The site on this DUF1284 domain-containing protein from Candidatus Methanoperedenaceae poses a mixed chemical problem. Hydrophobic side chains lie among acidic ones and exposed backbone, so a binder must cover nonpolar surface without stranding the polar groups beside it. The binder here is a 122-residue nanobody. All structures and outcomes are model predictions, untested by experiment.

Target sequence: MIPKLRGHHLICLHFFKGEGYSEEFIKNIYNVLKNQKMKVADGADDICTKCPNLVEGKCASREYSDEDIRAQDTEALRLLELEPGMVVGWQNIAEMLPPILDEWRARFCNECKYSKVCFG

Starting nanobody: DVQLVESGGGSVQAGGSLRLSCAASGRISHHRVLAWFRQAPGKEREFVVAIDRLTGEISYADSVKGRFTISVDNAKDTVYLQMNSLKPEDTAVYYCAANRRRSTRESEISYWGLGTQVTVSS

Predicted complex (target, then binder):
């Protein structure tokens, strides 16, 4: 079974260090990341199904609206040149990150609460 | 920057086979598309085959489909072109190409090899 990942998860989860909203949420991430291939999702994905901030198919938190998160997804897919529905290799994405990572970090990571965890 | 150097070219009789290699000085895993192009004397350079490294999709020109196979060895940073059932029309200089972007358009290719000559005799 090929898990679905939304745009920003295709980038940010390569830097996942075991921190998140709940123990169940964290365990789900580890379970998903055992897979070699991922399907590009539009909107809430297989990570979001265990997220306490998922309400009526929209993933939002106190800090970010669903629209903010979807904007991050759109930019991630633009930088990776991917479209929803594509099936991609997880490690192949990791290998492609260095050319785009400075732009990604500059746009989304400077004020992200996980920035020091991912890159610290 | 990456430097691409082709090898394995030469002369072969029609119906024969050749295997081209393209050695990269840098990590080919950083490039979205790896491709082969060719240029026959007096003609424009034309697309032969490409692989999209994120999706695994391979696109062949109709003229080589079923006879040519692209493959990649990431550990050796090397791209291969296996050419079987060669025809005199396959005579050309073969170029290895790499693109950081998804496109396989010649004008959008980021890096080109120096080329290797393939000659197929009747």
């Amino acid at each position: 079974m090929i898990p679905k990942l939304r745009g920003h998860h295709l980038i940010c989860l390569h830097f996942f260090k075991g921190e998140g909203y709940s123990e169940e949420f964290i365990k789900n991430i580890y379970n998903v990341l055992k897979n070699q291939k991922m399907k590009v999702a539009d909107g809430a994905d297989d990570i979001c199904t265990k997220c306490p901030n998922l309400v009526e198919g929209k993933c939002a938190s106190r800090e970010y609206s669903d629209e903010d998160i979807r904007a991050q997804d759109t930019e991630a897919l633009r930088l990776l040149e991917l479209e929803p529905g594509m099936v991609v290799g997880w490690q192949n994405i990791a290998e492609m990150l260095p050319p785009i990572l400075d732009e990604w970090r500059a746009r989304f990571c400077n004020e992200c609460k996980y920035s020091k965890v991912c890159f610290g | 920057d990456v430097q691409l150097v082709e090898s394995g070219g030469g002369s072969v009789q029609a119906g024969g086979s050749l295997r081209l290699s393209c050695a990269a000085s840098g990590r080919i895993s950083h490039h979205r598309v790896l491709a082969w192009f060719r240029q026959a004397p007096g003609k424009e350079r034309e697309f032969v085959v490409a692989i999209d490294r994120l999706t695994g999709e391979i696109s062949y020109a109709d003229s080589v489909k079923g006879r040519f196979t692209i493959s990649v060895d990431n550990a050796k940073d090397t791209v291969y072109l296996q050419m079987n059932s060669l025809k005199p029309e396959d005579t050309a200089v073969y170029y290895c190409a790499a693109n950081r972007r998804r496109s396989t358009r010649e004008s959008e290719i980021s890096y080109w090899g120096l080329g290797t000559q393939v000659t197929v005799s009747s």

Numbering is sequential along each chain and follows no antibody scheme. At the start, the nanobody's CDR1 places Ser29 against target Glu95, while its Arg32 hydrogen-bonds to the backbone of target Leu80 and Glu81. From CDR2, Arg53 pairs with target Glu95 and Leu54 rests on a largely hydrophobic patch. From CDR3, Arg101 and Arg102 meet the acidic loop carrying target Glu81 and Glu83. Each round mutates the working design, the best so far, and is compared with it.

In round 1, R102M is computed to be strongly unfavorable. The original CDR3 arginine forms a salt bridge with target Glu83, lies against Glu81 and Met86, and hydrogen-bonds to Glu81 through backbone. With methionine, the nanobody has no reliable modelled placement. Removing a positive charge beside an acidic loop is a plausible cause, and Arg102 stays.

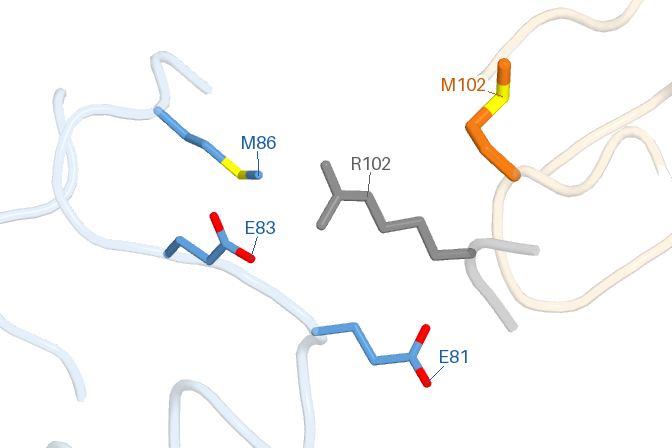
R102M laid onto the earlier design's pose near target Glu81, Glu83 and Met86, with the old side chain gray, the new one orange and target residues blue. Throughout, dashed lines are the polar contacts of just the one model drawn; the discussion ignores those that don't recur across predictions.

Round 2 introduces H30P+L54M and yields a much better predicted binder. CDR1 position 30 only grazes the target as either residue. In CDR2, Met54 retains leucine's contacts with target Leu82, Ile93 and Met96 and its backbone-to-backbone hydrogen bond with Gly89, but trades Asn92 for Val88. Elsewhere, binder Arg53 gains contact with target Met96, and binder Arg101 bonds to the backbone of target Leu79. Flexible methionine may fit the hydrophobic patch more closely, and proline may stiffen CDR1, but their effects cannot be separated. Both enter the working design.

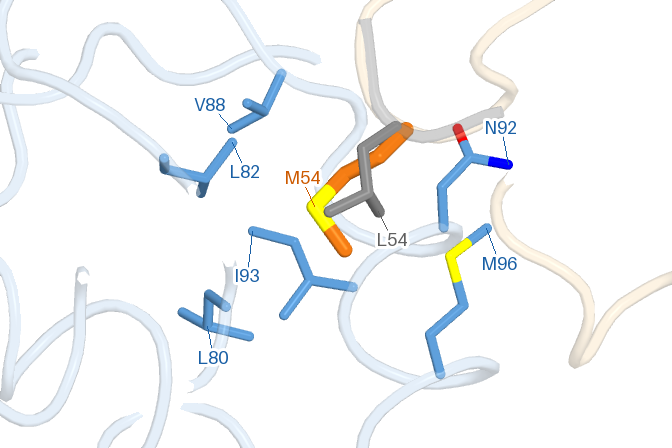
L54M among target Leu82, Val88, Asn92, Ile93 and Met96.

R53V, in round 3, gives a poorer predicted binder. Valine preserves this CDR2 position's contact with target Met96 but loses the salt bridge to Glu95, and binder Arg101 releases target Leu79. Binder Arg32 and Arg102 gain contacts on the acidic loop, evidently without compensating. A short nonpolar side chain may suit this polar edge poorly when no other residue takes over the pairing with Glu95. The mutation is dropped.

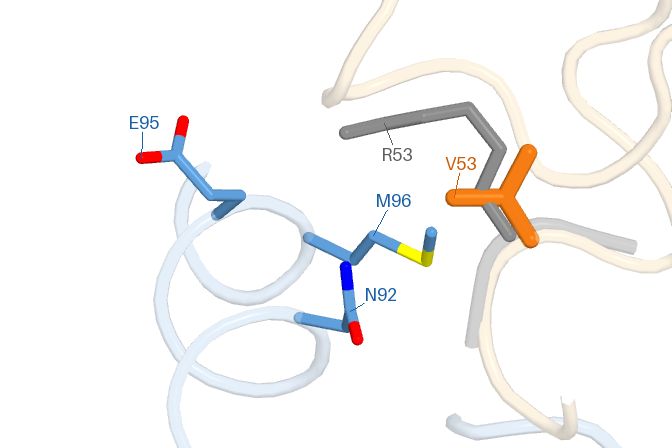
R53V beside target Asn92, Glu95 and Met96.

Round 4 tests R101Q, which is computed to be unfavorable. Arg101 in CDR3 lies along target Glu81, forms a salt bridge with it and bonds to the Leu79 backbone. Glutamine, shorter and neutral, only brushes Glu81. Although binder Arg102 pairs with target Glu83 in this variant, the result suggests that position 101 benefits from charge and reach of its own. Arg101 is retained.

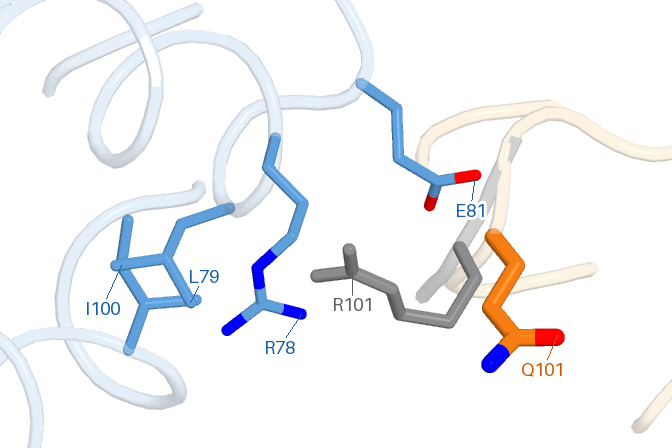
R101Q near target Arg78, Leu79 and Glu81.

The R32M mutation of round 5 produces a far poorer predicted binder. Arg32 in CDR1 hydrogen-bonds to the backbone of target Leu80 and Glu81 while resting against Met96. Methionine offers a similar nonpolar stem but cannot donate hydrogen bonds to backbone carbonyls, which probably explains why no dependable binding arrangement emerges. The working design is unchanged.

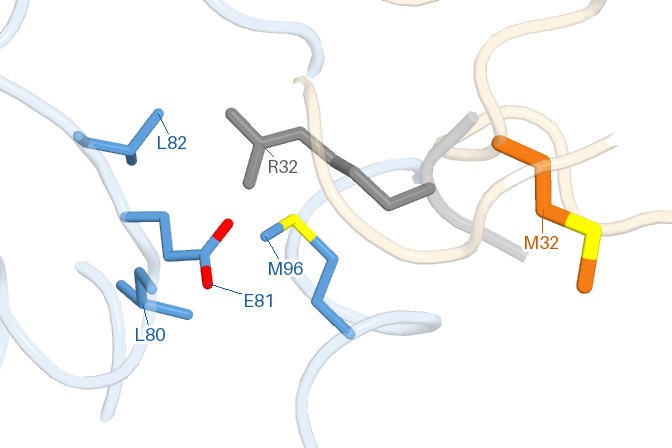
R32M with target Leu80, Glu81, Leu82 and Met96.

In round 6, G56F is computed to be favorable. Glycine at this CDR2 position makes no lasting contact, whereas phenylalanine settles against target Lys37 and Gly89, both in strands. Binder Arg53 also gains a backbone hydrogen bond with target Asn92. A flat ring plausibly suits the surface formed by a lysine's hydrocarbon stem and a glycine with no side chain in the way. Phe56 is carried forward.

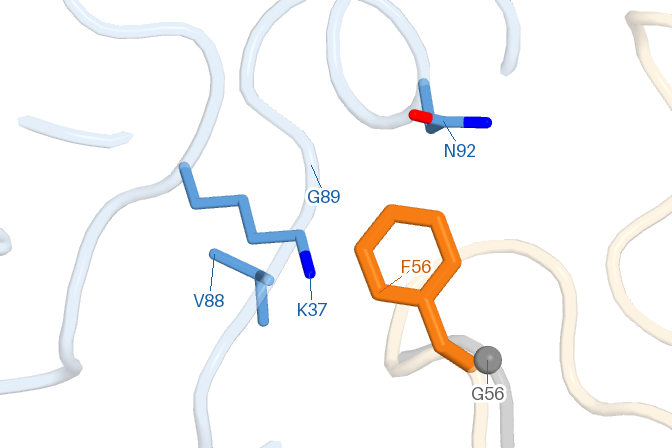
G56F beside target Lys37, Val88, Gly89 and Asn92.

H31L follows in round 7 and is computed to be roughly neutral. Histidine and leucine at this CDR1 position both make only glancing contact with target Met96, so the added hydrophobicity probably has little to act on. Binder Arg53 loses its contact with Met96, and binder Arg101 its bond to target Leu79, at no evident cost. His31 remains.

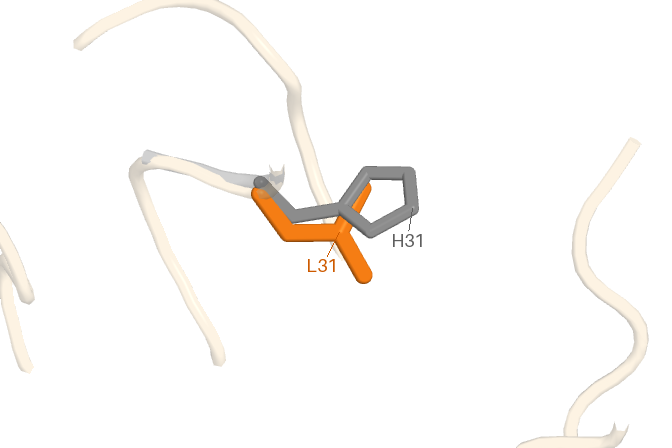
H31L, with no target residue close enough to be drawn.

With F56T in round 8, the nanobody becomes a much poorer predicted binder. Threonine makes no consistent contact where the ring covered target Lys37 and Gly89. The hydrogen bonds from binder Arg53 to target Asn92 and from binder Arg101 to target Leu79 also disappear, though binder Arg102 gains contact with target Met86. This single mutation supports the inference that the ring itself is useful, and Phe56 is kept.

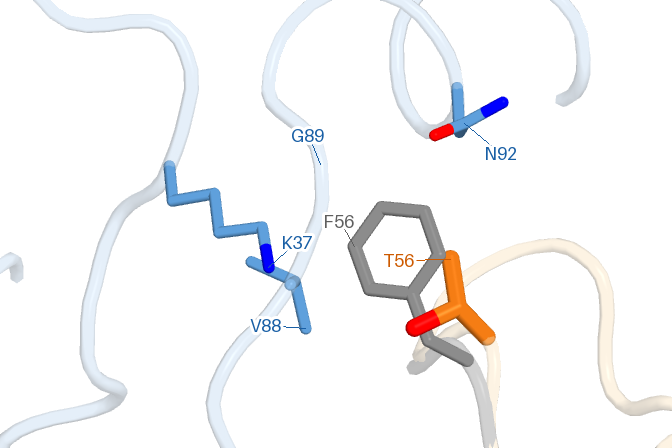
F56T near target Lys37, Gly89 and Asn92.

Round 9 combines S29A+R102N, a pair computed to be unfavorable. Ala29 in CDR1 sits against target Glu95 as serine did, and Asn102 in CDR3 keeps both the packing and the backbone hydrogen bond with target Glu81. Only the bond from binder Arg101 to target Leu79 is lost, so the contacts explain little. Removing a hydroxyl or a positive charge near acidic residues could be responsible, and neither mutation is adopted.

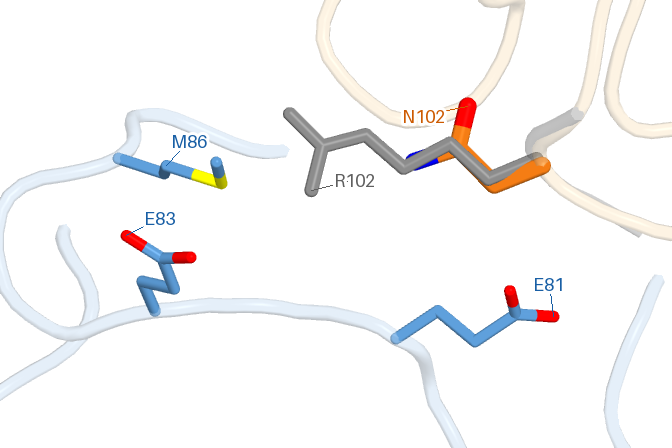
R102N beside target Glu81, Glu83 and Met86.

In round 10, R53H gives a better predicted binder. Histidine keeps the backbone hydrogen bond with target Asn92 and the contact with Met96, but gives up the salt bridge to Glu95. CDR1 takes over that glutamate, with Arg27 forming a salt bridge and Ser29 a hydrogen bond. Binder Arg102 also gains contact with target Met86, while Arg101 lets go of target Leu79. The compact polar ring may leave room for a rearrangement not seen with valine, although valine was tried before Phe56 was present. His53 joins the working design.

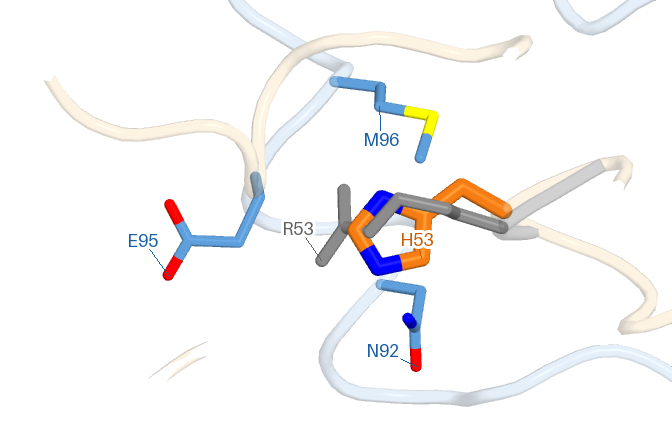
R53H with target Asn92, Glu95 and Met96.

R32I, the mutation in round 11, is computed to be highly unfavorable. Arg32 now rests on both target Glu81 and Met96 while bonding to the Leu80 and Glu81 backbone. Isoleucine is short, branched and unable to supply those bonds, and the modelled complex becomes uncertain. As with methionine, hydrophobic bulk appears to be no substitute, so arginine stays.

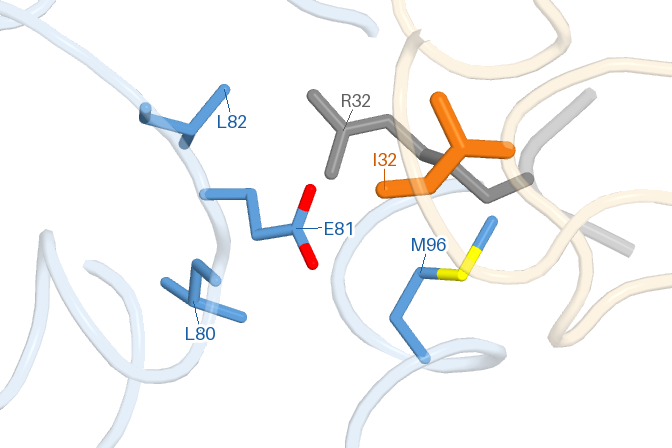
R32I near target Leu80, Glu81 and Met96.

Round 12 pairs R32F+T55Y, and the result is a far poorer predicted binder. Phenylalanine removes the hydrogen-bonding group of Arg32, while tyrosine adds bulk in CDR2 where Thr55 only skims target Leu82, Met86, Val87 and Val88. The variant cannot be placed with confidence. Losing Arg32 could account for this alone, so the effect of Tyr55 remains unknown. Both are discarded.

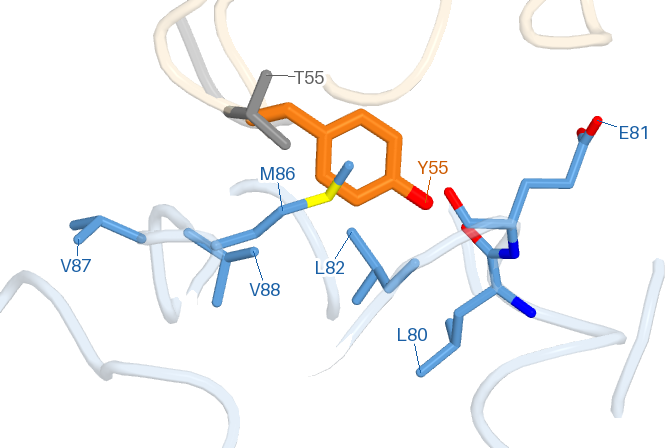
T55Y laid onto the earlier design's pose near target Leu82, Met86, Val87 and Val88.

In round 13, R32P+F56S is computed to be strongly unfavorable. Proline cannot reproduce arginine's bonds to the target Leu80 and Glu81 backbone, and serine removes a ring that now covers target Lys37, Gly89 and Asn92. No reliable arrangement is found. Both positions have proved sensitive in single mutations, so the loss cannot be assigned to either, and the working design stands.

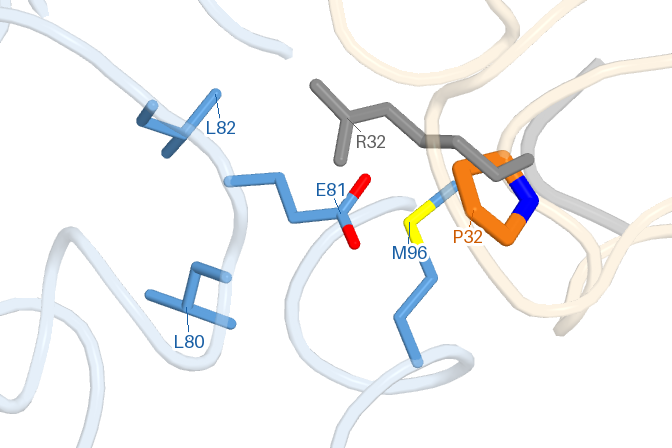
R32P beside target Leu80, Glu81, Leu82 and Met96.

M54I makes a poorer predicted binder in round 14. Isoleucine retains the backbone bond with target Gly89 and the contacts with Val88, Ile93 and Met96, but exchanges Leu82 for Asn92. Binder Arg32 and His53 both lose contact with target Met96, while binder Thr55 gains target Met86. Branching close to the backbone may keep isoleucine from spanning the patch as methionine does. Met54 is retained.

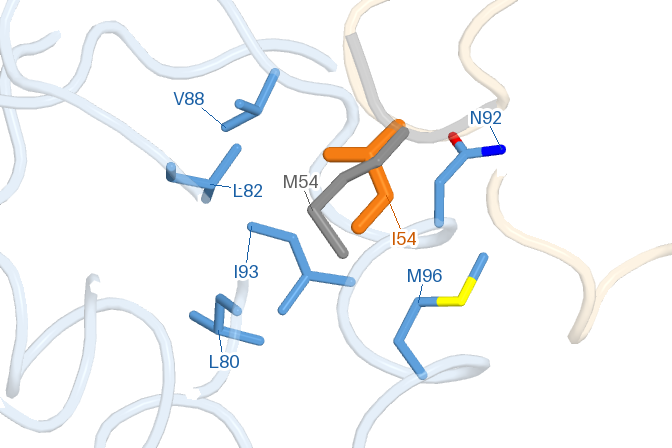
M54I among target Leu82, Val88, Asn92, Ile93 and Met96.

Round 15 introduces F56M+R102Y, which is computed to be very unfavorable. Met56 holds none of the ring's contacts with target Lys37, Gly89 and Asn92. Tyr102 keeps the packing and backbone bond with target Glu81 but loses Met86 and carries no positive charge. Either mutation may contribute, though the missing contacts at position 56 suggest that a flexible chain does not replace a flat ring. Neither is kept.

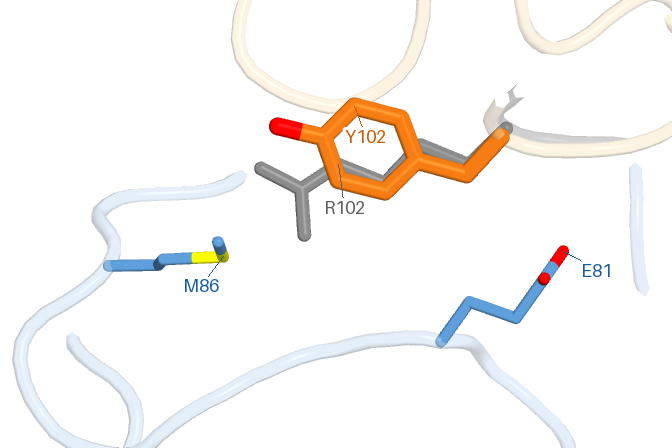
R102Y near target Glu81 and Met86.

The best design overall comes from round 10 and carries H30P+R53H+L54M+G56F. It is a far better predicted binder than the starting nanobody, and its interface is modelled with confidence.

Final nanobody: DVQLVESGGGSVQAGGSLRLSCAASGRISPHRVLAWFRQAPGKEREFVVAIDHMTFEISYADSVKGRFTISVDNAKDTVYLQMNSLKPEDTAVYYCAANRRRSTRESEISYWGLGTQVTVSS

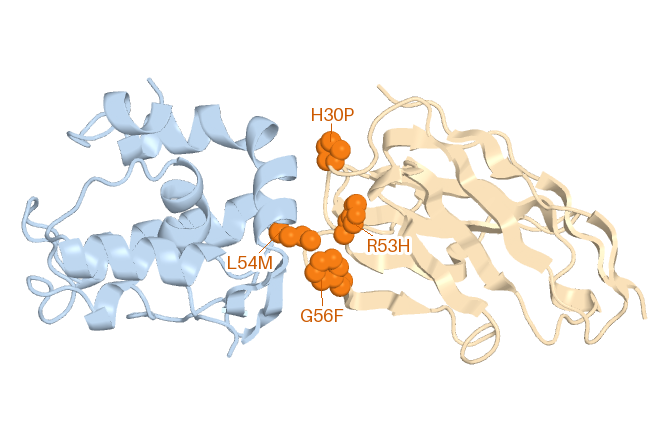
The whole final complex, with the target pale blue, the binder pale orange and the side chains that differ from the start as orange spheres.

The predictions favor a hydrophobic CDR2 center flanked by polar contacts. Binder position 54 suits a long, unbranched methionine spanning target Leu82, Val88, Ile93 and Met96, with its backbone bonded to Gly89. Position 56 suits an aromatic ring over target Lys37, Gly89 and Asn92. At the acidic loop, the predictions favor binder Arg32 for the target Leu80 and Glu81 backbone, Arg101 for the Glu81 carboxylate and Arg102 alongside. Histidine is preferred at binder position 53, with Arg27 and Ser29 pairing with target Glu95. Binder position 31 tolerates leucine without gain, and the separate value of Pro30 is unresolved. The changes to avoid, on these predictions, are nonpolar replacements for Arg32, neutral residues at 101 or 102, valine at 53, isoleucine at 54 and removal of the ring at 56.